Engineer: A tryptophan on one strand of the target lies against the second helix of our 63-residue minibinder. The target is a prolyl 4-hydroxylase alpha subunit Fe(2+) 2OG dioxygenase domain-containing protein from Hyphomicrobiales.

Target sequence: MFWTKGERVYDPKVREAYNCKWVDEDLAGLTCGLIGRHEKTAIARERVEPMEIVCYPPGNGSERHLDGPHRSHSIVYFLNGGYGGGELAFDSGEVFRNLPVGSAVVWQNGPEAWHACLPITSGFKWIVVSWVRHAHALGAEREIHAQFRPKVEAESA

Starting binder: MEKEIEINGNISLIFLSKSNIKILLKSIKEALPKLPKKVKEPGDKKEIQEEIKEINKNMEKKI

The predicted pose of the binder on its target:
Amino acid sequence: MFWTKGERVYDPKVREAYNCKWVDEDLAGLTCGLIGRHEKTAIARERVEPMEIVCYPPGNGSERHLDGPHRSHSIVYFLNGGYGGGELAFDSGEVFRNLPVGSAVVWQNGPEAWHACLPITSGFKWIVVSWVRHAHALGAEREIHAQFRPKVEAESA
Amino acid sequence: MEKEIEINGNISLIFLSKSNIKILLKSIKEALPKLPKKVKEPGDKKEIQEEIKEINKNMEKKI
């Protein structure tokens, strides 16, 4: 499944990507610890969005984008190597691929943090994404999470 | 503990400690049952779960 126009999309003509979000307090604590070094203070747990596991099959990736102005940091936890393509590539020139399992890449979001996941050419790429919101943006988290709730359909006649 | 390499002023590469990799692996195991049911191509749900299990094993070995 892919994100298009802010919605989850399943299209049988597109190779499937597996995106699933979940809440895990211990993993959120890990994210808080990693980010806390940069802010020199404890990070409020409420700033950490639910985790997202992502699988990129062959032919898939993420187009060049920003993660959004409401987020202060992004973290990608790398779960595997052994795939072709799939570079996490920043406009600033940094490229990460096939990092050792248990590696993470952390970046500060801002107008210069454009990045992409280049298309997978072989194998499968698995990551976990953790986003951290600015303290001033905590109210906006609820709108993002609403995108993952089932639609309430009108009762059919 | 974690080893952190600052790549530039905005981007860091981090190598997780053994204890923190265990936190990550445990969390992924809890996420597996929540994957979408319609996993037809190229990997069905079983194949993906097996890949995630292999990922977990490889992480444990690299500690």

Analyst: That is target W126. Elsewhere, the binder's second strand pairs with the backbone of target A104 and V106, and its first helix covers target L27, Y77 and L79. These structures and the effects on binding, however believable, are computed rather than measured.

Engineer: What does I11->L do in the binder's second strand?

Analyst: Predicted affinity holds steady, so the starting design remains the current lead. Both isomers fit against target F90, E94, F96 and W107, suggesting that this largely aromatic patch tolerates either branching pattern.

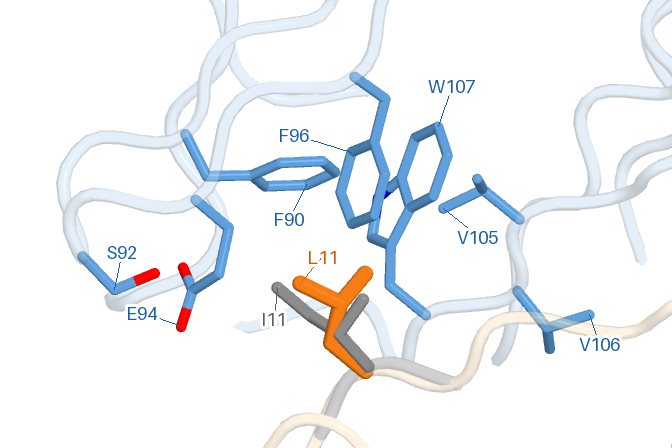
I11->L beside target F90, F96 and W107, with the old side chain gray, the new one orange and target residues blue. Here and below, any dashes link polar atoms that lie close in one sampled model; some don't hold up in repeat predictions, and the text doesn't count them.

Engineer: And I11->M/S27->A/I48->M?

Analyst: Predicted affinity rises, and this becomes the current lead. Binder M11 keeps the same neighbors, while A27 gives up serine's side-chain hydrogen bonds to target W22 and D24. In the second helix, M48 retains target Y18 and W126 and also reaches C55 and F124. Flexible methionine may fill that surface better, though no mutation is tested alone here.

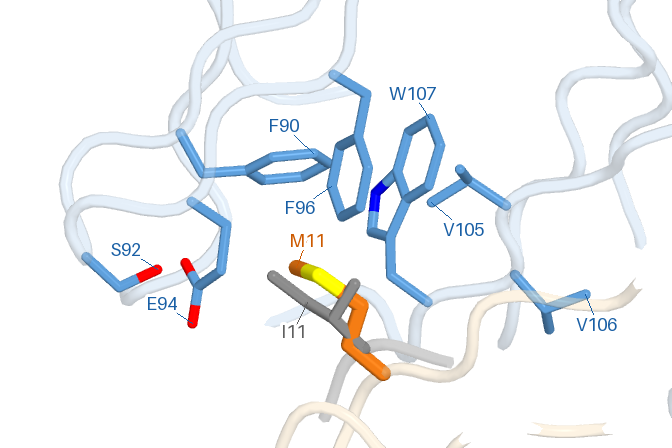
I11->M beside target F90, E94, F96 and W107.

Engineer: How about I7->T/F15->I/L35->D?

Analyst: That variant comes out behind in the prediction. Binder position 7 loses target E94, and position 15 withdraws from target P100 and S103. In the binder's loop, L35 rests against target N19, C20, I53 and W126, whereas aspartate finds no lasting partner. Lost packing is a plausible cause.

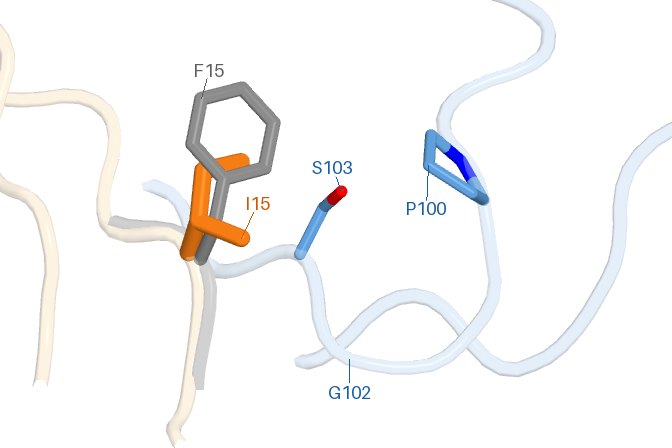
F15->I near target P100, G102 and S103.

Engineer: What happens with N8->R/E41->M/E47->F?

Analyst: Predicted affinity falls. Binder R8 exchanges a hydrogen bond to target E94 for contact with F96. Binder M41 settles onto target Y18, C55 and W126, and F47 stays against target F124. Extra hydrophobic contact does not rescue this combination.

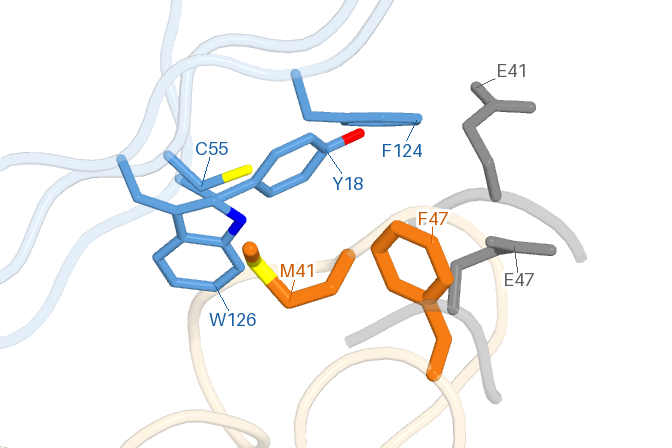
E41->M/E47->F near target Y18, C55, F124 and W126, with the old binder overlaid on the new pose.

Engineer: And S12->V alone?

Analyst: It comes out level in the prediction and is not kept. Valine replaces a hydrogen bond to target H38 with packing. The backbone pairing with target V106 survives, which may explain the tolerance.

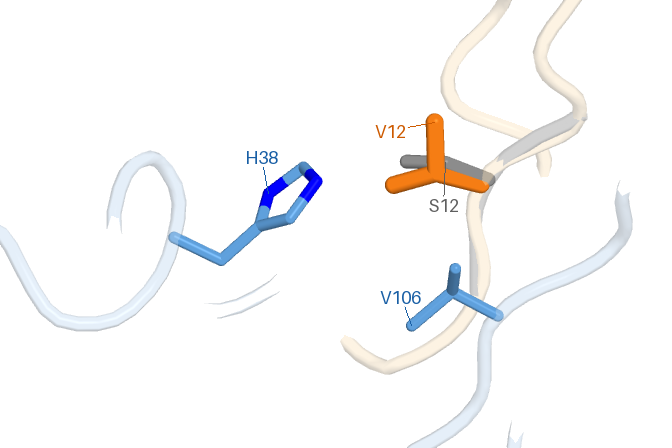
S12->V beside target H38 and V106.

Engineer: What about N20->E/I28->V/E47->Q, in the helices?

Analyst: It comes out ahead in the prediction, and all three mutations carry forward. Binder E20 still meets target L30, Q47 still meets target F124, and the smaller V28 keeps target L79 but loses I53. Nearby, binder K26 gains a salt bridge to target D24, and binder I23 reaches target L30. The first helix may sit better, but the credit cannot be divided.

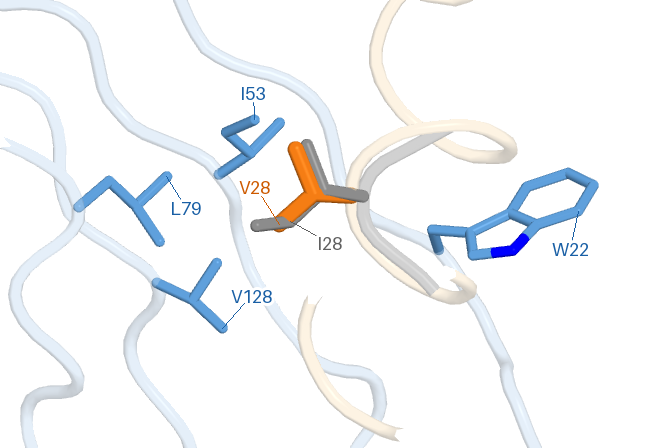
I28->V among target W22, I53, L79 and V128.

Engineer: How does L24->F/K40->R/D44->G fare?

Analyst: Predicted affinity falls sharply. Binder F24 adds target L27 and F78 to its neighbors, but R40 loses lysine's salt bridge to target E16, and G44 loses aspartate's to target R15. Both positions also lose hydrogen bonds to target Y18. Those polar links probably help anchor the loop and second helix, and glycine may loosen the helix itself.

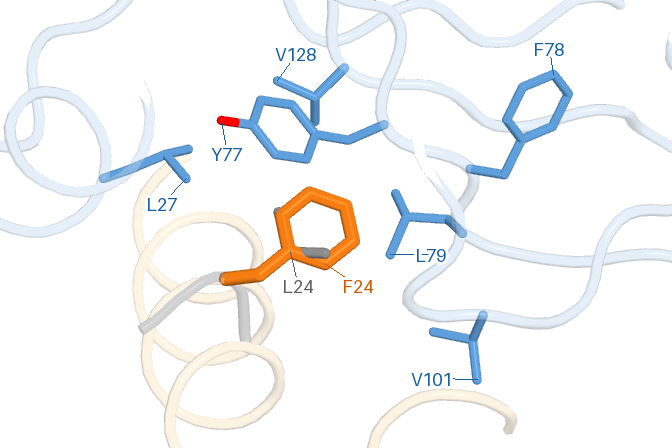
L24->F among target L27, Y77, F78, L79 and V128.

Engineer: And I14->K/L35->I/E41->A?

Analyst: It comes out far behind in the prediction. Binder K14 keeps the strand pairing and adds a hydrogen bond to the backbone of target L34, but brings a charge beside nonpolar L34 and V106. Binder I35 holds target I53 and W126 while losing Y18, N19 and C20, and binder A41 leaves target R15. Either the charge or the reduced loop contact could be costly.

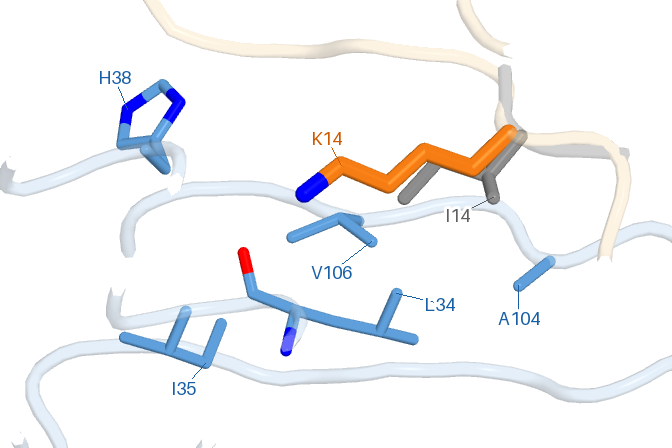
I14->K beside target L34, H38, A104 and V106.

Engineer: What comes of I7->Y/F15->M/M48->F?

Analyst: Predicted affinity falls. Binder Y7 adds target F96, M15 keeps target S103, and F48 meets the same residues as methionine. These contacts do not explain the decline.

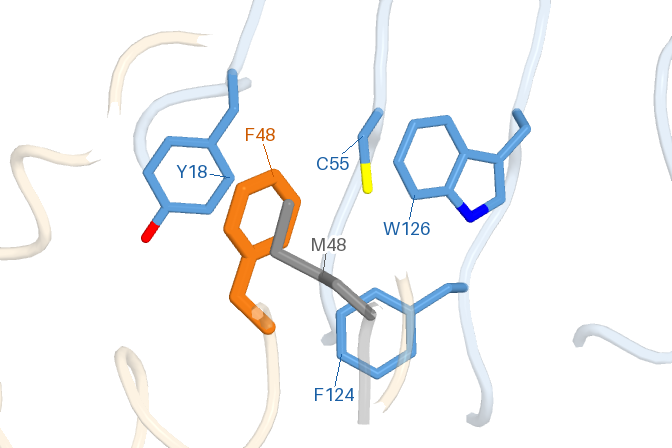
M48->F among target Y18, C55, F124 and W126.

Engineer: And S12->E/L13->F/E41->I?

Analyst: Here predicted affinity falls steeply. Binder E12 gains a hydrogen bond to target H38, F13 spreads across target F96, L99, S103 and V105, and position 41 moves from target R15 to Y18. Meanwhile, binder K26 loses its salt bridges to target D24 and D26, so the local gains may come at the expense of fit elsewhere.

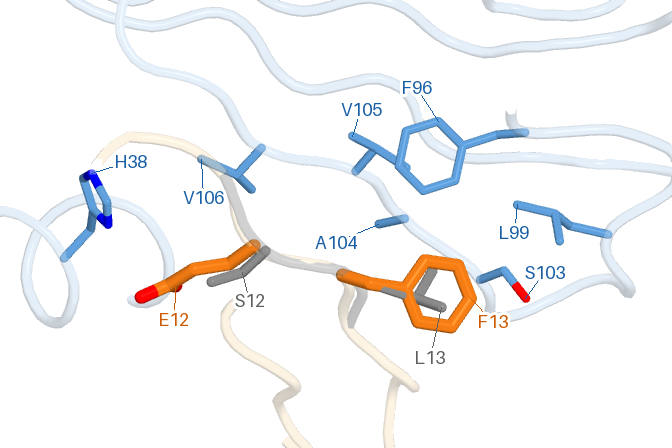
S12->E/L13->F near target H38, F96, L99 and V105.

Engineer: What does Q47->F do by itself?

Analyst: It lands far behind the current lead in the prediction. Both side chains touch target F124, but with phenylalanine, binder D44 loses that same partner and binder E51 loses its hydrogen bond to target W126. The ring may disturb its helical neighbors, consistent with the earlier losing variant containing F47.

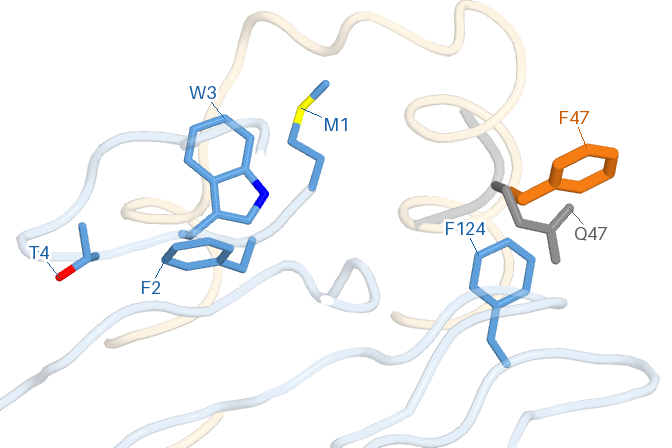
Q47->F beside target F124 and the target's N-terminal residues.

Engineer: And K34->L, in the first helix?

Analyst: Predicted affinity falls a long way. Leucine touches target C20 and W22 just as lysine does, so local contacts offer little explanation. Farther off, binder K26 loses its salt bridge to target D24, and binder I55 separates from target L79 and N80.

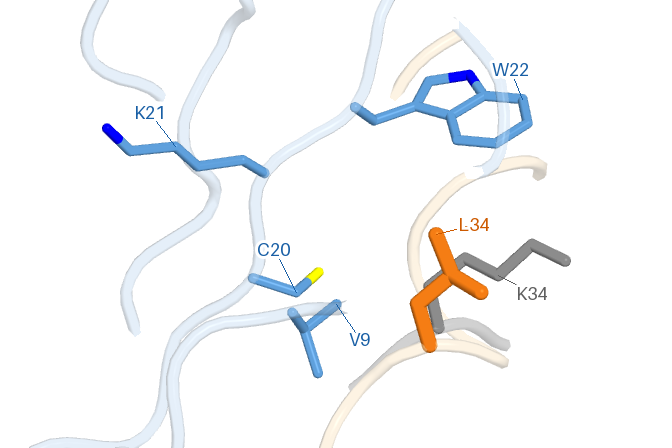
K34->L beside target C20, K21 and W22.

Engineer: How about E4->Q/L35->R/Q47->V?

Analyst: The prediction puts it behind. Binder Q4 loses the hydrogen bond to target H38, neither R35 nor V47 maintains contact, and the binder shifts position. Like aspartate earlier, arginine seems poorly suited to the largely nonpolar patch that leucine covers.

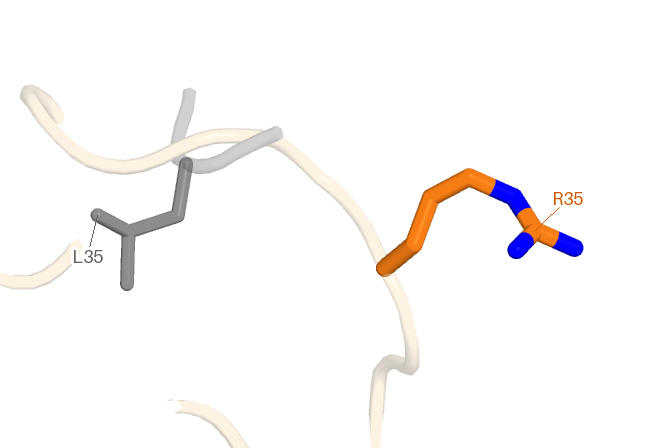
L35->R with the old binder overlaid on the new pose and no target residue near enough to draw.

Engineer: What about E51->D, in the second helix?

Analyst: Predicted affinity rises, making this the current lead. Aspartate keeps the hydrogen bond and packing with target W126 but no longer touches F124. A shorter side chain may hold that bond while giving up less freedom of motion.

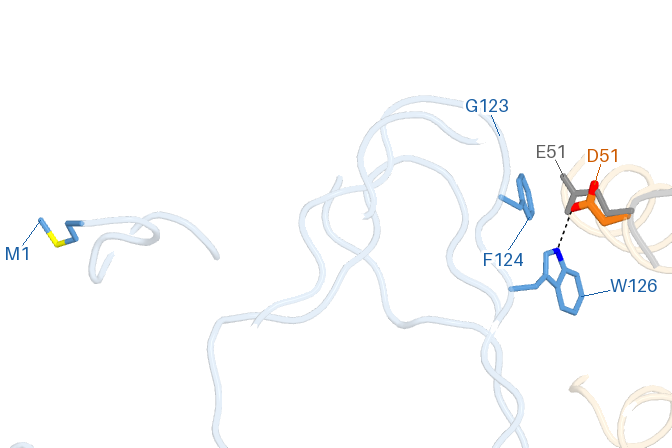
E51->D beside target F124 and W126.

Engineer: And L16->Y/V39->I/K62->W?

Analyst: That combination comes out behind in the prediction. Binder Y16 keeps its backbone bond to target G102 but trades packing there for L30, and binder I39 stays on target Y18. Binder W62 loses target V101, and binder L24 loses target V128. The larger rings may fit poorly, though their effects are not separated.

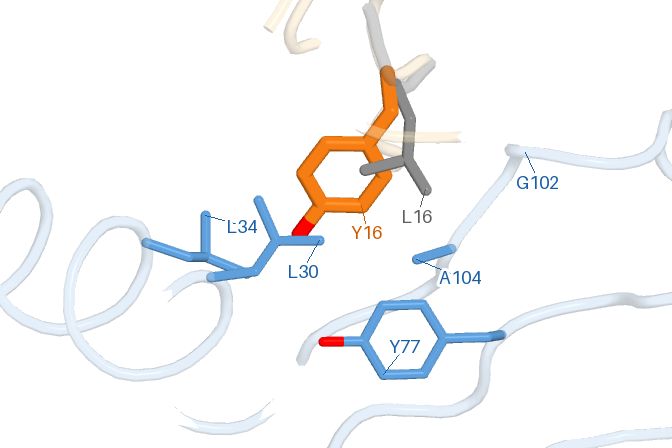
L16->Y near target L30, Y77 and G102.

Engineer: What does E30->D do?

Analyst: Predicted affinity is essentially unchanged, so binder E30 stays. Aspartate loses the hydrogen bond to target W22 but still rests against it, and remains near the like charge of target D24. Shortening apparently leaves any repulsion unresolved.

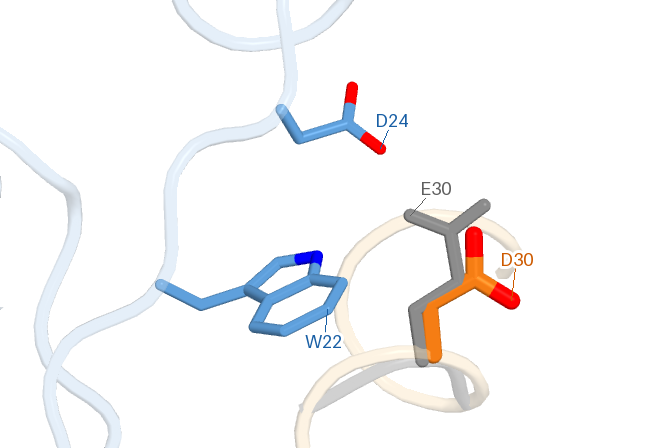
E30->D beside target W22 and D24.

Engineer: Which design is best overall?

Analyst: The one carrying I11->M/N20->E/S27->A/I28->V/E47->Q/I48->M/E51->D. It comes out far ahead of the start in the prediction, with a confidently modelled interface.

Final binder: MEKEIEINGNMSLIFLSKSEIKILLKAVKEALPKLPKKVKEPGDKKQMQEDIKEINKNMEKKI

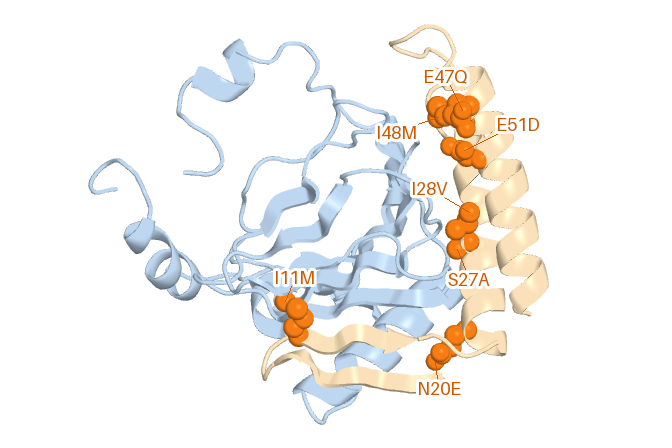
The final complex, with the target pale blue, the binder pale orange and side chains that differ from the start as orange spheres.

Engineer: So what does this target want from a binder?

Analyst: The predictions favor a strand paired with target A104 and V106, with nonpolar side chains at binder positions 11 and 14. In the first helix, they favor compact A27 and V28 alongside L24, K26 facing target D24 and D26, and lysine over leucine at 34. In the loop and the start of the second helix, the favored design keeps L35 against target I53 and W126, with K40 and D44 as polar anchors to target E16 and Y18.

Around target F124 and W126, the predictions favor a mixture on the binder: glutamine at 47, flexible methionine at 48 and a short hydrogen-bonding aspartate at 51. They disfavor phenylalanine at 47. Less certainly, because those mutations come in groups, they also disfavor charge at 14 or 35 and new aromatic rings elsewhere, even rings that touch more of the target.